# Side-chain swaps in a nanobody against a Nonomuraea acyl-CoA thioesterase

Target, acyl-CoA thioesterase from Nonomuraea: MVRFADIDSLGHVNNVRFLDYLEDARFEMFHLDPHRAGDGPFSSLVVAKHEIEYRRPLDFRAEPVRVETWVTEIRAVRFTLEHQILDDHDLYVTARSVIVAYDVKRGAPRRLNEDELAYLKRFAE

Starting nanobody, numbered sequentially along the chain: QVQLVESGGGLVQPGGSLRLSCAASGFTDRLRLVAWFRQAPGKEREGVSWLFIRFGYTTYVDSVKDRFTISRHNANNTVYLQMNMLKPEDTAIYYCAANTSLEQPGVEEFYKYWGQGTQVTVSS

Predicted starting complex, target first:
Amino acid sequence: MVRFADIDSLGHVNNVRFLDYLEDARFEMFHLDPHRAGDGPFSSLVVAKHEIEYRRPLDFRAEPVRVETWVTEIRAVRFTLEHQILDDHDLYVTARSVIVAYDVKRGAPRRLNEDELAYLKRFAE
Amino acid sequence: QVQLVESGGGLVQPGGSLRLSCAASGFTDRLRLVAWFRQAPGKEREGVSWLFIRFGYTTYVDSVKDRFTISRHNANNTVYLQMNMLKPEDTAIYYCAANTSLEQPGVEEFYKYWGQGTQVTVSS
Repeated sequence: MVRFADIDSLGHVNNVRFLDYLEDARFEMFHLDPHRAGDGPFSSLVVAKHEIEYRRPLDFRAEPVRVETWVTEIRAVRFTLEHQILDDHDLYVTARSVIVAYDVKRGAPRRLNEDELAYLKRFAE
Repeated sequence: QVQLVESGGGLVQPGGSLRLSCAASGFTDRLRLVAWFRQAPGKEREGVSWLFIRFGYTTYVDSVKDRFTISRHNANNTVYLQMNMLKPEDTAIYYCAANTSLEQPGVEEFYKYWGQGTQVTVSS
């Protein structure tokens, strides 16, 4: 439920909420979907950068919006996700996110492994 | 601000059960992840169980899988850890932790909110 203070004077959902939607989509893509399929390819991913364009305001509502996600660049230690937040009528947000594979023990980027690369290529444009 | 208060710890015999509670108060609408951590004597604190609120998804470390169950009661903002078939190895201070992000759920440094802990002792 959106608190009253989260809705601007025009009844729009605030921009911080959109980042939550993108995070939900990433979690489902990289943690839940692989787990349900018996895979477990990803650990220790970190968001290095978000670029977000707010194209149309989204009013508070009960109906969900759809987040579409695909991969546009794959590098040795990082990859780029593209996102759209939309419904059947409108496109509300476009975004790019740079994701880095990370080794928590070393505190440094690590190479994507073969299973991770194969998974990412399934969603490549 | 979010405040977390654990309860339900105590002394129990091996094979027994306890239910821990973590009551959340304050501005809880942005919480996305609740977890239980534990710290046994002389050991580092470790994650035990996780609840991903929006998904209803739960997960556990292997050592407690099938014995512990994390759950949430929406009406009272309380998360429970049902601990069954307790072993002496489960003796620890149990901490409830919560975060507004889903990043690095197993890494304690990423959690913004912590309870004070509740002692669980499993012995004859």

Every structure and outcome here is a model's prediction, and none comes from an experiment.

## E103D

In the starting design, the first baseline, the binder's CDR3 residue E103 only grazes target E23, V46 and V47. The E103D variant is predicted to bind more loosely.

It has no reliable placement on the target, so contacts cannot explain why a shorter acid does worse. E103 stays.

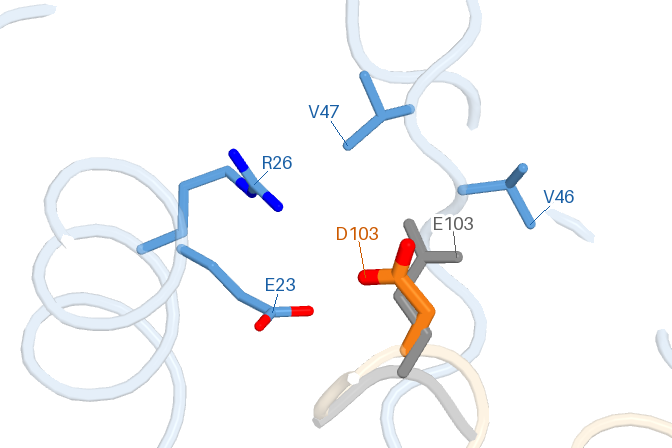
E103D near target E23, R26, V46 and V47, with the old side chain gray, the new one orange and target residues blue. Here and below, any dashes link polar atoms that lie close in one sampled model; the text counts only contacts that most of the models share.

## D29F, R30G and R32K

In CDR1, D29 lies near the like-charged target D6, R30 pairs with target D20, and R32 forms salt bridges with target D20, E23 and D24. With D29F, R30G and R32K in place, the model engages the target less well than with the baseline.

No dependable pose emerges. Losing both arginines may loosen the hold on the acidic helix, though no swap is tested alone. All are dropped.

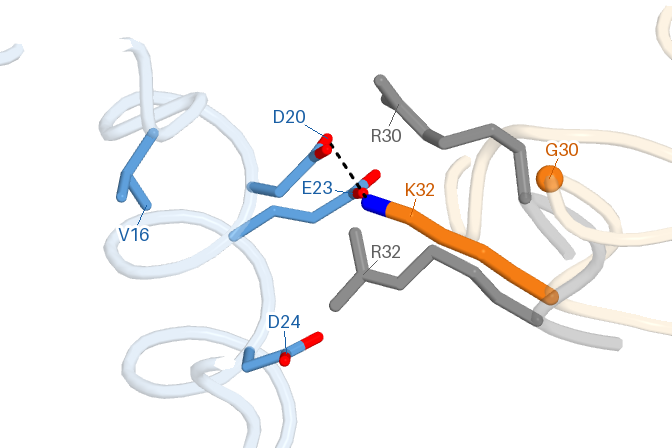
R32K and R30G beside target V16, D20, E23 and D24.

## R54K, L102P and Q104N

R54 in CDR2 pairs with target D24. In CDR3, L102 rests against target E23 and F27, its backbone hydrogen-bonding to E23, while Q104 bonds to the target's L45 backbone. Given R54K, L102P and Q104N, the variant is expected to surpass the baseline.

The binder shifts. K54 keeps the salt bridge, P102 keeps the packing without the hydrogen bond, and N104 reaches the backbone of target S44 and L45. Binder R32 loses some contact, but E103 gains a salt bridge to target R26. Proline may help by stiffening the loop, although credit belongs to the set. All three enter the baseline.

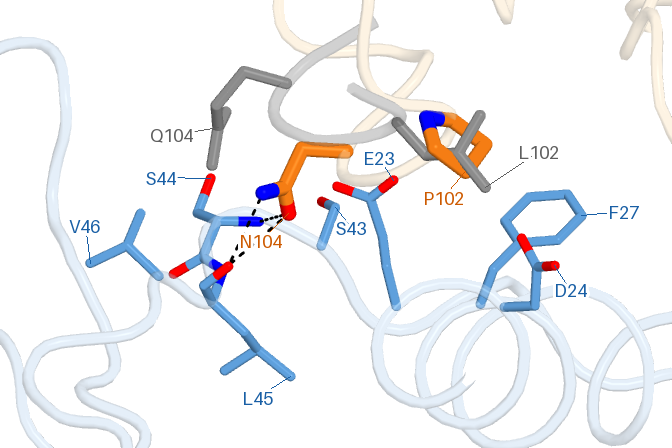
Q104N and L102P among target E23, F27, S44 and L45.

## E103D and P105F

Binder E103 now pairs with target R26 while lying near the acidic E23, and P105, also in CDR3, touches target H31. With E103D and P105F, predicted binding rises.

The pose moves again. D103 keeps the bridge and meets target V47, F105 lies against target H31, and N104 trades its bonds to target S44 and L45 for contact with V46. Since E103D alone hurt earlier, either its surroundings now suit it or F105 outweighs its cost. Both carry forward.

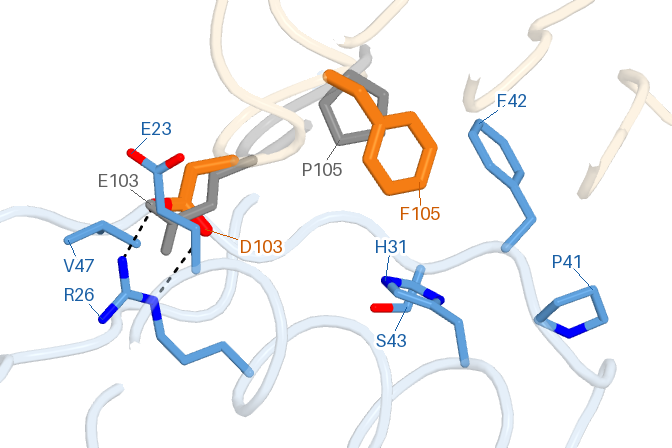
E103D and P105F near target E23, R26, H31 and V47, with the old binder laid onto the new pose.

## F52W and S101N

F52 in CDR2 contacts target F27, and S101 in CDR3 hydrogen-bonds to target E23. The variant carrying F52W and S101N is modelled as a looser binder than the baseline.

Both contacts survive, and W52 also reaches target D24, so the contacts leave the loss unexplained. Crowding by larger side chains is possible. Neither swap is kept.

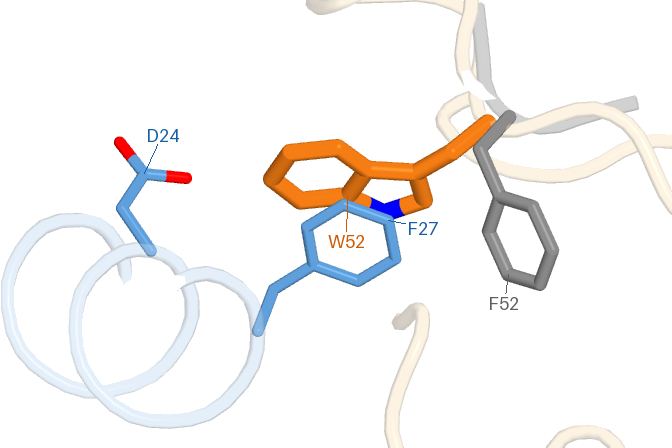
F52W beside target D24 and F27.

## K54R, D103R and N104L

Binder K54 and D103 pair with target D24 and R26, respectively, while N104 touches target V46 and bonds to the V47 backbone. With K54R, D103R and N104L in place, predicted engagement is far worse.

The model finds no convincing pose. Arginine already served at 54 in the starting design, so suspicion falls on the others: R103 would face a positive charge, and leucine's side chain cannot hydrogen-bond. The baseline stands.

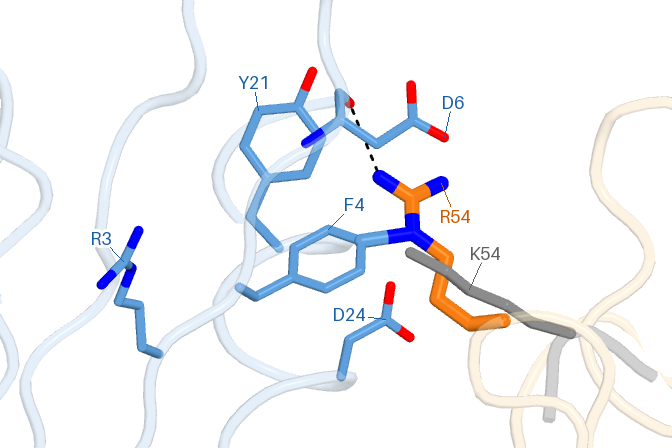
K54R near target R3, D6, Y21 and D24.

## K54H, S101H and F105D

Binder K54 bridges to target D24, S101 bonds to target E23, and F105 leans on target H31. Given K54H, S101H and F105D, the variant is expected to fall short of the baseline.

H54 bonds to target R3 instead, H101 touches E23 without a hydrogen bond, and D105 scarcely reaches H31. Any of these weakened contacts could contribute, and the swaps are discarded.

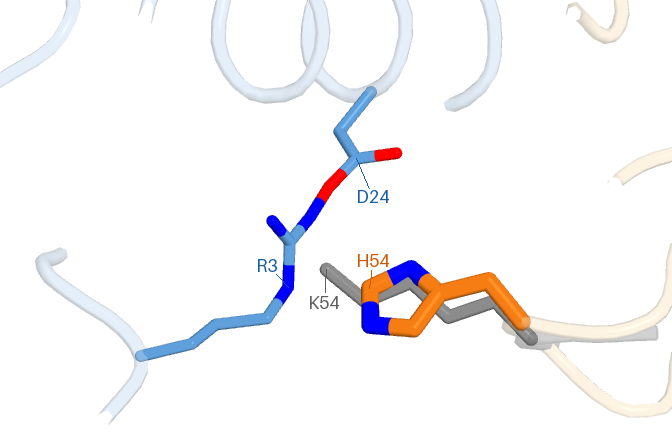
K54H with target R3 and D24.

## K54S

Binder K54 both packs against target D24 and pairs with its charge. With K54S alone, predicted binding drops sharply.

The variant cannot be placed reliably. Short, neutral serine cannot supply a salt bridge, which suggests that a long, positive side chain matters here. K54 stays.

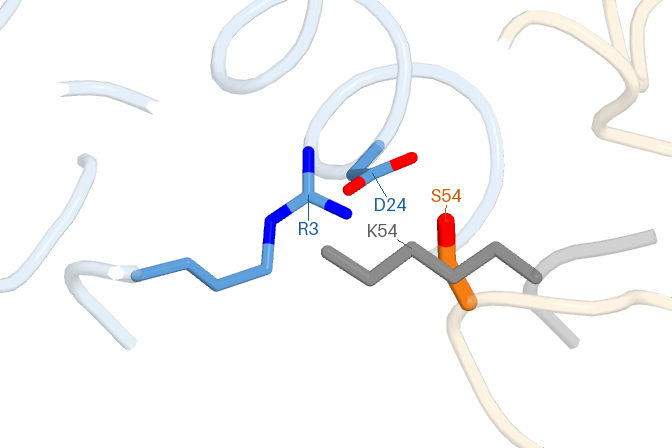
K54S with target R3 and D24.

## F52L, F55L and T100V

In CDR2, F52 touches target F27, and F55 spreads across target D24, F27, E28 and L32. T100 in CDR3 only brushes target E23. The F52L, F55L and T100V variant is predicted to bind more loosely than the baseline.

L52 and V100 contact much as their predecessors do, but L55 retains only D24, and binder K54 loses its salt bridge. Although binder F105 gains target F27, the broad ring at 55 seems hard to replace. None is adopted.

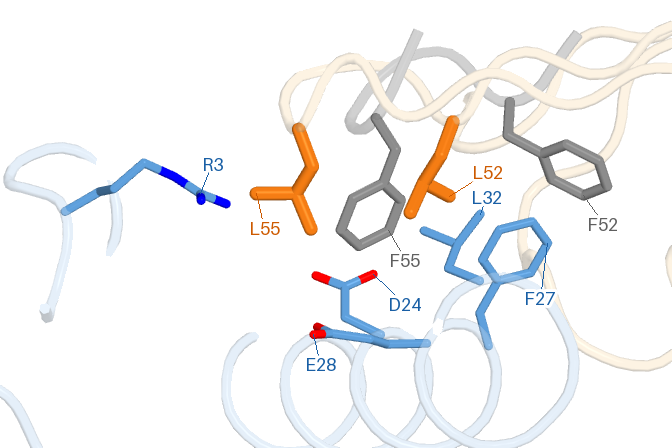
F55L and F52L facing target D24, F27, E28 and L32.

## G106E

G106 in CDR3 makes only glancing contact with target V104. With G106E in place, the target is predicted to be engaged better than by the baseline.

E106 hydrogen-bonds to target S44, including its backbone, and rests against S44 and V104. The gain probably comes from reaching groups that glycine cannot, with no new salt bridge involved. E106 joins the baseline.

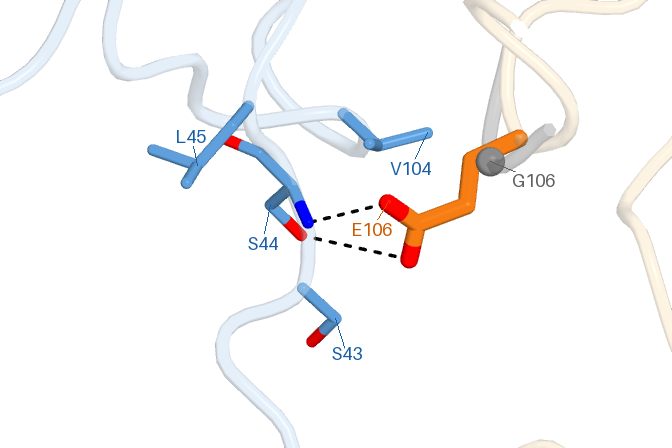
G106E beside target S43, S44, L45 and V104.

## F55L, S101F and D103F

Binder F55 covers the patch around target F27, S101 bonds to target E23, and D103 pairs with target R26. Given F55L, S101F and D103F, the variant is expected to fall far short of the baseline.

No trustworthy pose results. Bulky rings replace two polar side chains while position 55 shrinks, plausibly spoiling both bonding and fit. The baseline is unchanged.

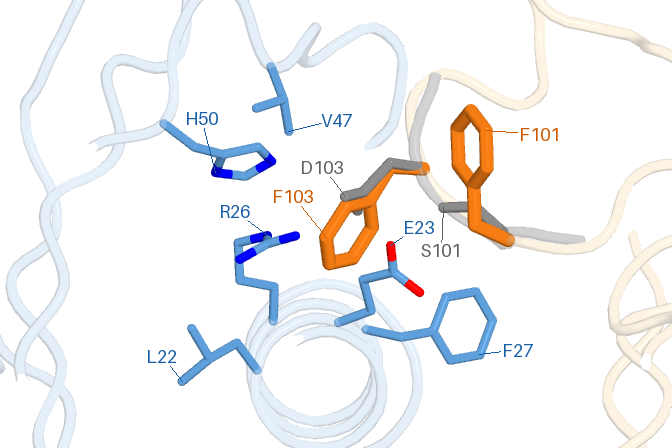
D103F and S101F near target E23, R26, F27 and V47, with the variant laid onto the earlier design's pose.

## R30P, R32E and K54L

Binder R30, R32 and K54 all form salt bridges within the target's cluster of D20, E23 and D24. With R30P, R32E and K54L, computed binding drops steeply.

The model cannot settle on a placement. These swaps remove positive charges and put an acid opposite acids, so repulsion is a likely contributor. All are rejected.

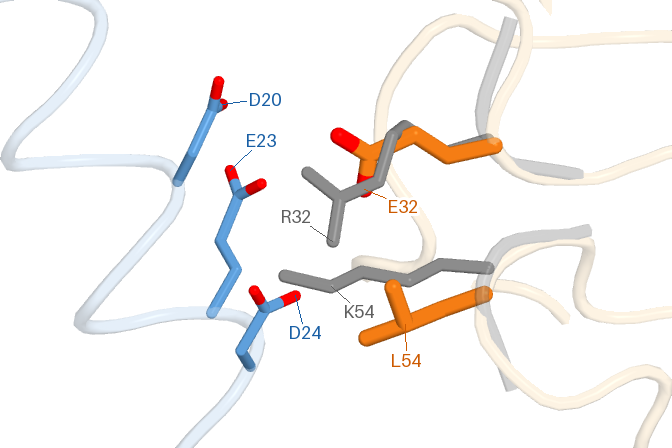
R32E and K54L facing target D20, E23 and D24, with the variant laid onto the earlier design's pose.

## D103S

Binder D103 pairs with target R26 and touches V47, but sits near the like-charged E23. The D103S variant is predicted to bind far more loosely than the baseline.

The pose shifts, leaving S103 skimming target E23, F27 and H31. Binder N104 moves from target V46 and V47 to S44, and E106 loses its bond to the S44 backbone. Aspartate appears to hold the loop in position, a benefit outweighing any repulsion from E23. D103 stays.

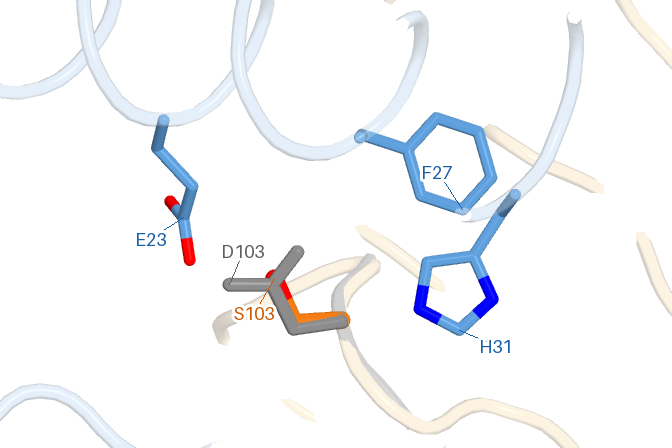
D103S near target E23, F27 and H31, with the old binder laid onto the new pose.

## R30G, V107L and E109Q

Binder R30 pairs with target D20. In CDR3, V107 touches target Y102, and E109 has no lasting contact. With R30G, V107L and E109Q in place, modelled engagement improves on the baseline.

L107 spans target V46, Y102 and V104, and binder P102 picks up target F27, while G30 and Q109 make no consistent contact. Wider hydrophobic coverage by leucine is a plausible cause, though it is not isolated. The R30 bridge appears dispensable here. All three carry forward.

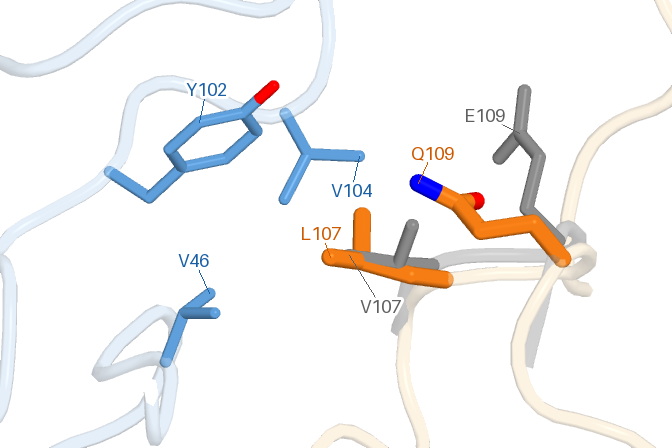
V107L and E109Q with target V46, Y102 and V104.

## F52M, Y57V and D103Q

In CDR2, F52 meets target F27, and Y57 meets target F27 and L32. Binder D103 pairs with target R26. Given F52M, Y57V and D103Q, the variant is expected to bind far less well than the baseline.

In a shifted pose, M52 keeps F27 but V57 loses it. Q103 bonds to the target's E23 backbone and touches R26 without a salt bridge, while binder N104 again leaves target V46 and V47. The resemblance to D103S suggests that the missing charge contributes. None is kept.

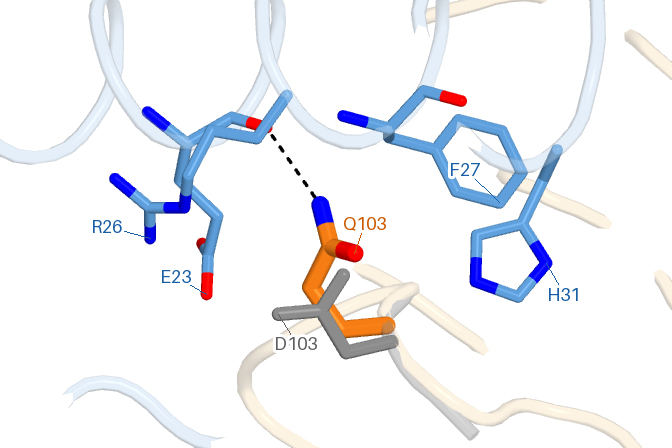
D103Q near target E23, R26, F27 and H31, with the old binder laid onto the new pose.

## Y57N

Binder Y57 lies against target F27 and L32. With Y57N, predicted binding drops.

N57 still touches both, but binder E106 loses its bond to the target's S44 backbone. A small polar amide probably covers this hydrophobic patch less well than a ring. Y57 stays.

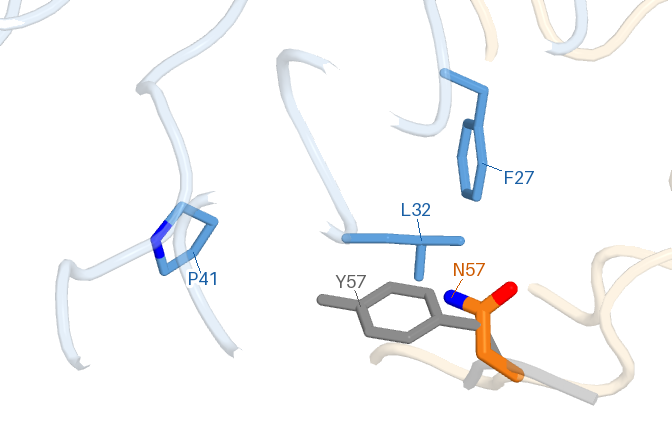
Y57N beside target F27, L32 and P41.

## What this target wants from a binder

The best design carries R30G, R54K, L102P, E103D, Q104N, P105F, G106E, V107L and E109Q. It is predicted to bind far better than the start, with a confidently modelled interface.

Final sequence: QVQLVESGGGLVQPGGSLRLSCAASGFTDGLRLVAWFRQAPGKEREGVSWLFIKFGYTTYVDSVKDRFTISRHNANNTVYLQMNMLKPEDTAIYYCAANTSPDNFELEQFYKYWGQGTQVTVSS

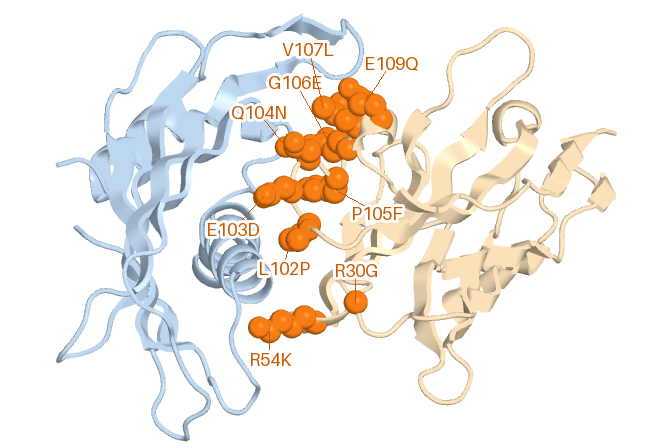
The whole final complex, with the target pale blue, the binder pale orange and side chains that differ from the start as orange spheres.

The predictions favor matched charges along the target's helix: binder R32 and K54 against the acidic D20, E23 and D24, and binder D103 against R26. Single swaps support positions 54 and 103 most directly. They also favor aromatic rings at binder 52, 55 and 57 over the target's F27 and L32 patch, and a small hydrogen-bonding residue at 101 facing target E23.

Further along CDR3, the favored design sets P102 against target E23 and F27, and F105 against target H31. Polar N104 and E106 bond to the target's backbone at V47 and S44, while hydrophobic L107 covers target V46, Y102 and V104. Of these, only E106 is tested alone.

The predictions argue against removing the charge at 54 or 103, or the ring at 57. Combined swaps also caution against an acid at 32, a smaller side chain at 55 and added bulk at 101.